User: The target is a PadR-family transcription regulator from Halobacteriales, possibly just one domain of it.

Target sequence: MLFDDEAFQFRESLVKQNLDEILLLLVAHRSADTHGKGLMTDLVTVFDTHLSPGTVYPRLHDLESDGYLDVQELVRTKEYQVAHTDALVERITAAMEQHLALGLFFRAALDDLD

Starting minibinder, 92 residues: NEATRKKARELFQEIAEIAEKVIEKYDDQVLPLVKEMLRLAKDYPGDPAAEARIAELAEEFMPLVRVILPEILEDAADPIGQLLEIIPALSQ

Structure prediction before any mutation:
Amino acid sequence: MLFDDEAFQFRESLVKQNLDEILLLLVAHRSADTHGKGLMTDLVTVFDTHLSPGTVYPRLHDLESDGYLDVQELVRTKEYQVAHTDALVERITAAMEQHLALGLFFRAALDDLD
Amino acid sequence: NEATRKKARELFQEIAEIAEKVIEKYDDQVLPLVKEMLRLAKDYPGDPAAEARIAELAEEFMPLVRVILPEILEDAADPIGQLLEIIPALSQ
Repeated sequence: MLFDDEAFQFRESLVKQNLDEILLLLVAHRSADTHGKGLMTDLVTVFDTHLSPGTVYPRLHDLESDGYLDVQELVRTKEYQVAHTDALVERITAAMEQHLALGLFFRAALDDLD
Repeated sequence: NEATRKKARELFQEIAEIAEKVIEKYDDQVLPLVKEMLRLAKDYPGDPAAEARIAELAEEFMPLVRVILPEILEDAADPIGQLLEIIPALSQ
């Protein structure tokens, strides 16, 4: 298999720019251990992206503050859950539409360069 | 583990290939709209009439986005589902 080093991979900057939406989806789909370390592990496994706690935890805090996440404080950690499913769906749908629109724009622009 | 990460990358590649096939079906509708928006922005920078026309084209373009997106999601449902199943298995 020649694609182990050249396989599809998201750029780290793209993951960071969409970190809120990614974290919301990871929290929504995790079955256990929805704490910051677990979410950072998911970013490595799914996106091959190593982000620091200083990058990830502020986003989790802001998502809680904005009403997208609830926090359950346990003995030694915080676990997150989705506060409002409808708000999450609306936000993720808007993000999907924006990314597709941008991709279609790129496709059209490249077609002109030929 | 490495095998699971490789599977995730393969699933993302499959989703991207499916998305391209769906997008191609709409090229005759999408490309002319976006190319005209680009031409107007290039040829008439800052012109209020061009800006108004670009806004009209954007209003025609966004419904296409909203048609294409669900079709991609439907066609890619299997690899998306497999990708989501990886997340719980890797949350340890």

Where does the binder sit?

Model: Its two helices lie across a mostly helical site. On the target, this includes a largely hydrophobic stretch from M96 to D112, patches at L26–D33 and T41–D48, and a loop carrying F8 and F10. All structures and outcomes here are computed, and no experiment has confirmed them.

User: What do the binder changes R66→H and L69→W do in helix 2?

Model: The pair ranks worse, so the start remains the working design. R66 forms a salt bridge with target E97, whereas H66 offers a hydrogen bond. L69 rests against target M96, E97 and L100, and W69 loses E97. Binder A16 picks up target F3, but the looser hold on E97 may outweigh that.

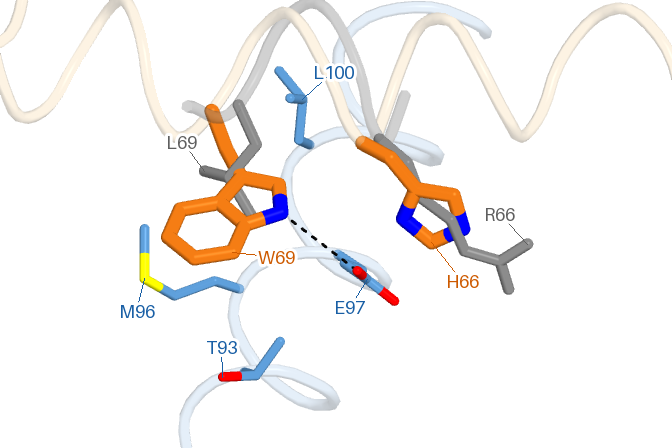
R66→H and L69→W near target M96, E97 and L100, with old side chains gray, new ones orange and target residues blue. Throughout, dashed lines are the polar contacts of just the one model drawn; only those that persist from model to model count as bonds in the text.

User: And K6→R in helix 1?

Model: Predicted affinity is essentially unchanged, and K6 stays. Lysine only grazes target D4, and arginine finds no lasting partner, as might be expected at the edge of an interface.

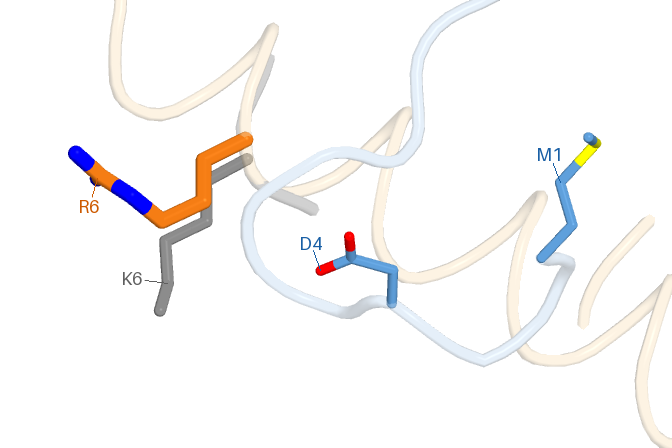
K6→R near target M1 and D4.

User: What about V65→K with L84→F, both in helix 2?

Model: This round is computed to be strongly unfavorable. V65 nestles against target E97, L100 and A101, while L84 meets target H29. The variant cannot be placed reliably, so its contacts are unknown. Burying lysine's charge could be costly, though the larger F84 may also contribute.

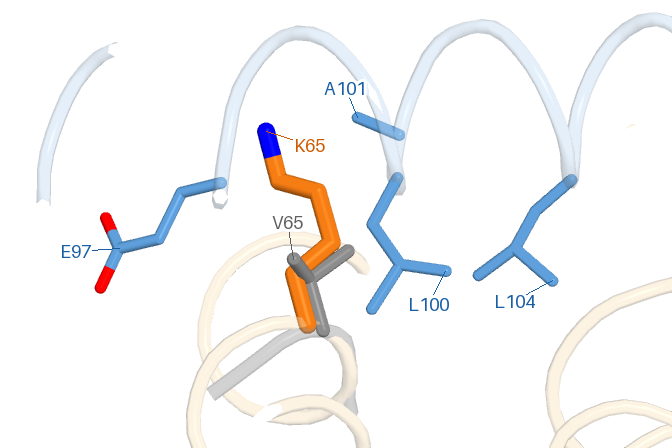
V65→K overlaid on the earlier pose, with target E97, L100, A101 and L104.

User: How do R5→K and E24→D in helix 1 fare with F61→L in helix 2?

Model: Predicted affinity decreases sharply. R5 lies against target T45 and pairs with D48, E24 skims target R107, and F61 covers target A101 and L104. No dependable binding arrangement emerges afterward. Each change preserves chemical class but shrinks the side chain, so lost reach or packing is plausible.

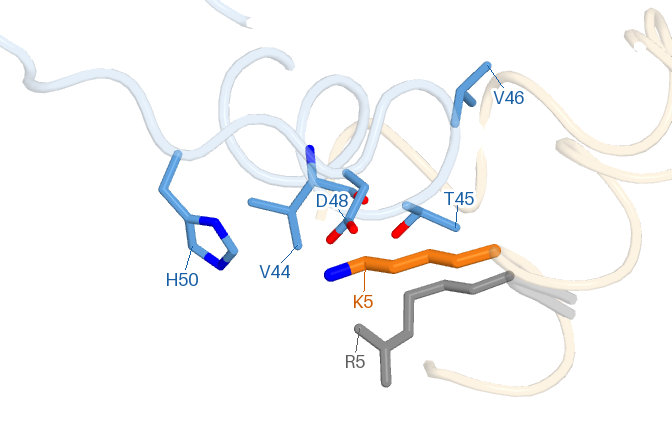
R5→K overlaid on the earlier pose, with target T45 and D48.

User: And F61→H alone?

Model: It ranks far worse. Histidine still touches target L104, but trades packing against A101 for a hydrogen bond to its backbone, while binder A16 gains target F3. This nonpolar patch seems to need phenylalanine's large hydrophobic ring more than an added hydrogen bond.

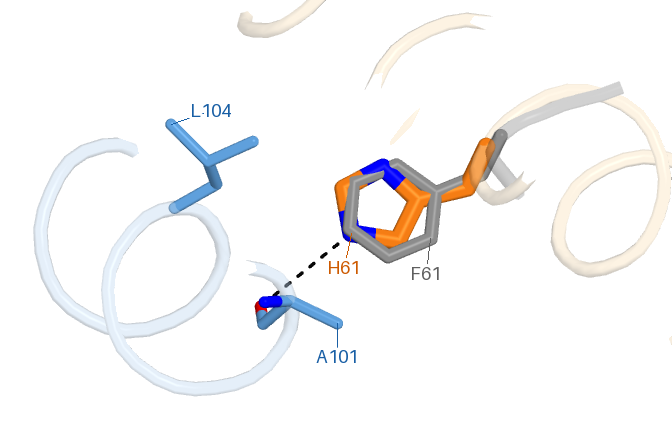
F61→H beside target A101 and L104.

User: What happens with K35→R and L38→P in helix 1, plus L69→F?

Model: The variant is expected to be a much weaker binder, and its placement is uncertain. In the working design, K35 forms a salt bridge with target D111, L38 contacts target F105 and A109, and L69 sits farther along that target helix. Proline may disrupt the binder's helix, but its effect is not isolated.

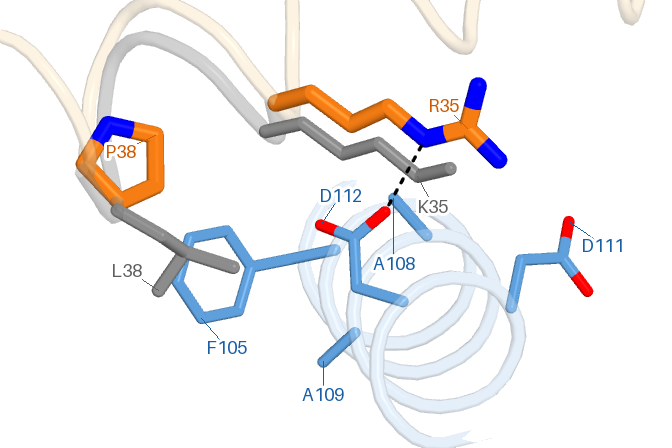
K35→R and L38→P near target F105, A109, D111 and D112.

User: What about L31→K in helix 1 and P88→R in helix 2?

Model: Predicted affinity increases, and this becomes the working design. K31 keeps leucine's contacts with target A108 and D111, adds a salt bridge to D111, and leans on R107 despite their like charges. Where P88 only brushed target S31, R88 makes a backbone hydrogen bond to it. Binder S91 also bonds to S31, and binder L90 reaches target D42. Either change could supply the gain.

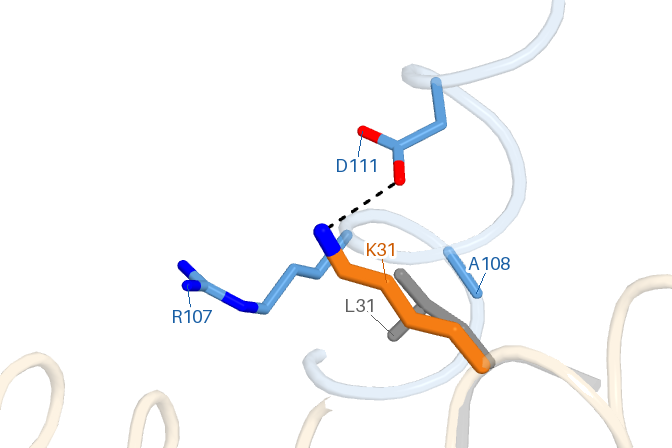
L31→K beside target R107, A108 and D111.

User: From there, V65→F and R88→Q?

Model: Together they are expected to reduce affinity greatly. F65 keeps target L100 and A101 but exchanges E97 for L104. Binder R66 and L69 also lose E97, including the salt bridge, and Q88 drops the hydrogen bond to target S31. The ring may be too bulky for valine's place, though both regions suffer.

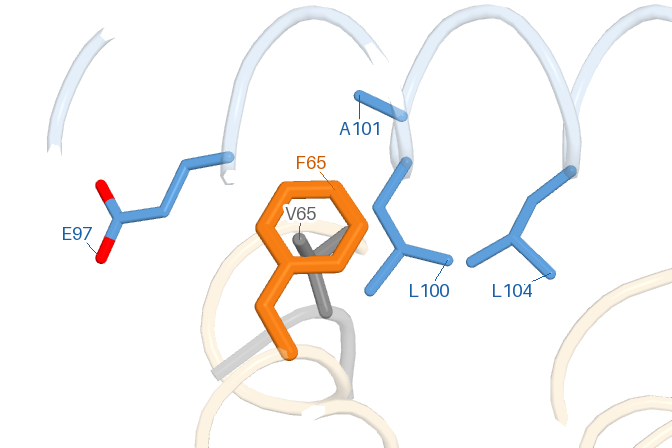
V65→F among target E97, L100, A101 and L104.

User: How does L83→F in helix 2 do?

Model: It is computed to be unfavorable. Leucine scarcely reaches target V46, whereas phenylalanine settles against it, and binder E20 gains target L2. These added contacts do not explain the decline.

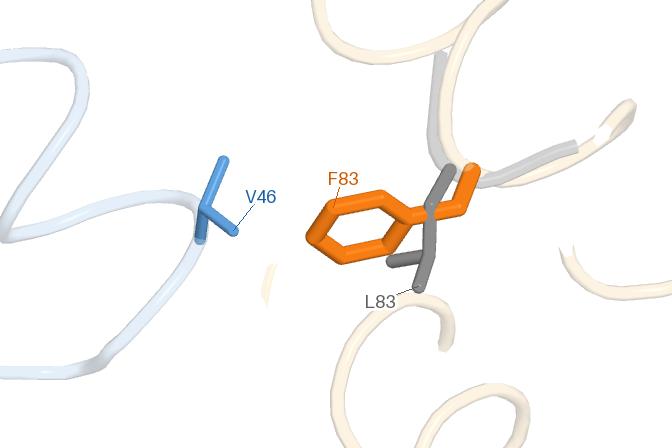
L83→F beside target V46.

User: And Q13→D, E20→L and L38→F, all in helix 1?

Model: The combination ranks worse. Position 13 stays against target F8, but L20 cannot keep glutamate's salt bridge to target R107. F38 leaves target F105 and A109 for a glancing touch on D112. Either loss could matter.

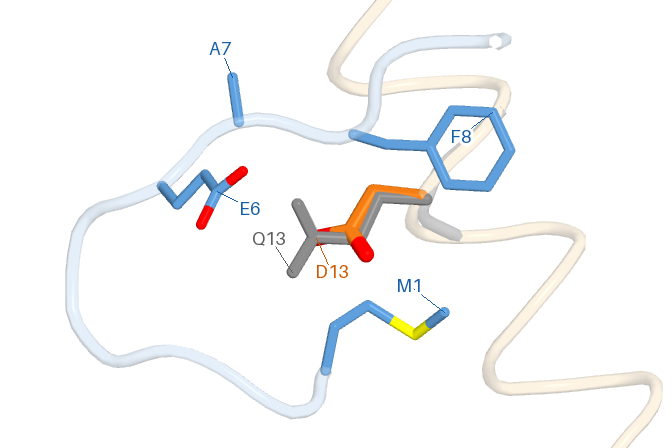
Q13→D near target E6, A7 and F8.

User: What does R5→Q do by itself?

Model: It ranks about the same and is not adopted. In the working design, R5 rests on target V44 and T45. Glutamine keeps T45 and hydrogen bonds to the V44 backbone, suggesting that a positive charge is dispensable here.

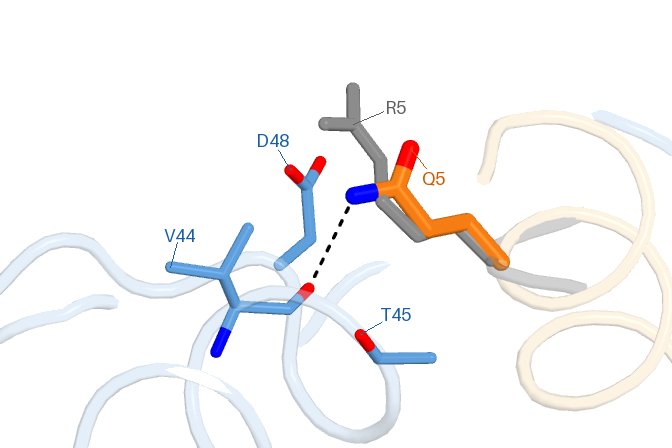
R5→Q near target V44, T45 and D48.

User: What about A8→M, I23→L and V34→F in helix 1?

Model: Predicted affinity decreases steeply. Position 8 still meets target V46, and F34 adds target L104 to valine's F105 and A108. However, L23 loses target L100 and L104, keeping only R107. Binder K31 also slips off R107, and K35 loses its salt bridge to target D111. Altered shape and extra bulk may unseat the helix.

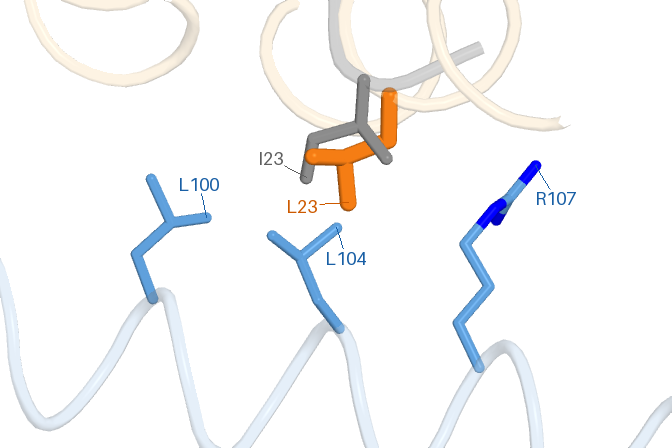
I23→L near target L100, L104 and R107.

User: And L83→F and I87→W in helix 2, with S91→N in the following loop?

Model: This round ranks far worse, with no trustworthy model of the complex. Beforehand, I87 fits against target L26, H29 and R30, and S91 hydrogen bonds to target S31 and A32. Larger replacements might crowd this corner, and L83→F was already unfavorable alone.

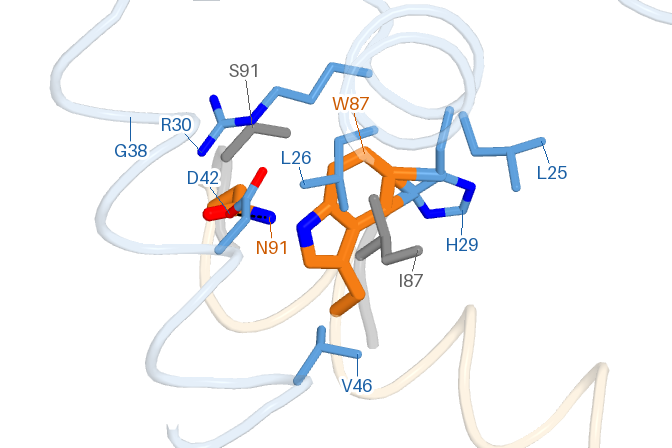
I87→W and S91→N near target L26, H29 and R30.

User: How about A8→M, I23→V and V34→R?

Model: They are computed to be highly unfavorable, leaving the binder's position unresolved. V34 normally sits against target F105 and A108, a nonpolar surface that probably suits arginine poorly. Shortening I23 could also weaken packing on target L100 and L104, and M8 adds bulk beside target V46.

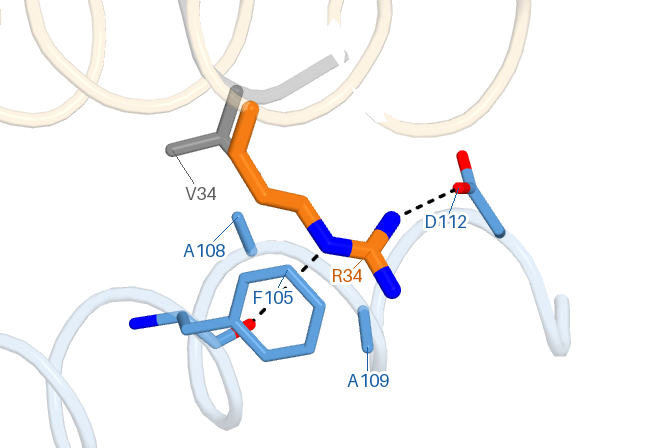
V34→R near target F105, A108, A109 and D112.

User: What comes of R5→Q, K31→F and L84→I?

Model: The variant is expected to be a stronger binder, and all three changes enter the working design. F31 lies against target R107, A108 and D111, giving up lysine's salt bridge but also removing a positive charge beside R107. Q5 again bonds to the target V44 backbone, I84 retains target H29, and binder S91 loses a hydrogen bond to target S31. Since R5→Q alone was neutral, the other changes are likelier contributors.

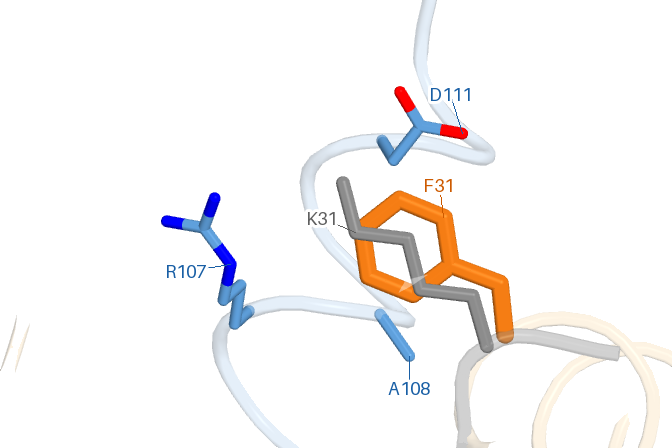
K31→F beside target R107, A108 and D111.

User: And L90→N, at the end of helix 2?

Model: It is expected to enhance affinity and is kept. Leucine simply rests against target D42 and T45. Asparagine stays against T45 and hydrogen bonds to both, so its amide appears to match the carboxylate and hydroxyl better than a hydrocarbon does.

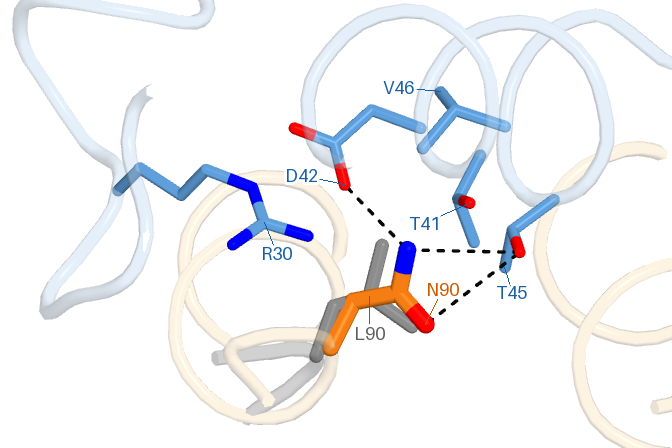
L90→N near target D42 and T45.

User: Which design is best overall?

Model: The one carrying R5→Q, L31→F, L84→I, P88→R and L90→N. It ranks far better than the start, and its interface is predicted with confidence.

Final sequence: NEATQKKARELFQEIAEIAEKVIEKYDDQVFPLVKEMLRLAKDYPGDPAAEARIAELAEEFMPLVRVILPEILEDAADPIGQLIEIIRANSQ

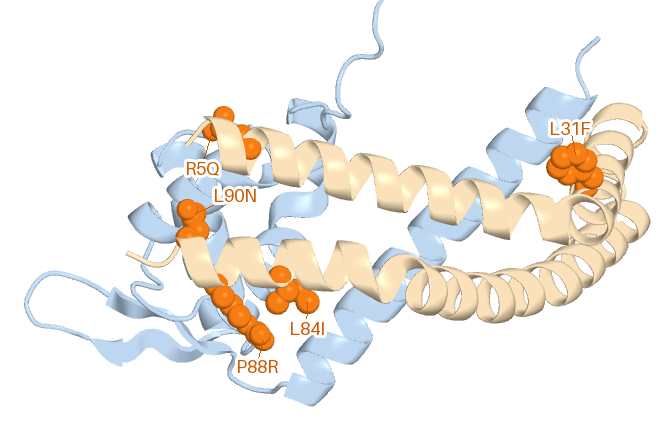
The final complex, with the target pale blue, the binder pale orange and side chains that differ from the start as orange spheres.

User: So what does this target want from a binder?

Model: The predictions favor a closely fitted hydrophobic face against the target helix bearing L100, L104 and F105. Binder I23, V34, L38, V65 and L69 supply aliphatic side chains, and F61 a nonpolar ring. The evidence is clearest for F61, since the others changed only in combinations. Binder F12, never varied, covers target F8, F10, V46 and F47.

Around that face, the favored design pairs opposite charges: binder E24 and D27 with target R107, K35 with target D111, R66 with target E97, and R9 with target D48. It also lays F31 against target R107 and A108. Near the binder's tail, aliphatic I84 and I87 meet target H29, while small polar N90 and S91 hydrogen bond to target D42, T45, S31 and A32.

Binder positions 5 and 6 tolerate the single changes tried. The predictions argue against histidine at 61 and phenylalanine at 83. Less directly, they discourage charge or aromatic bulk at 34 and 65, reshaping I23, aromatic rings at 38, 69 and 87, and proline at 38.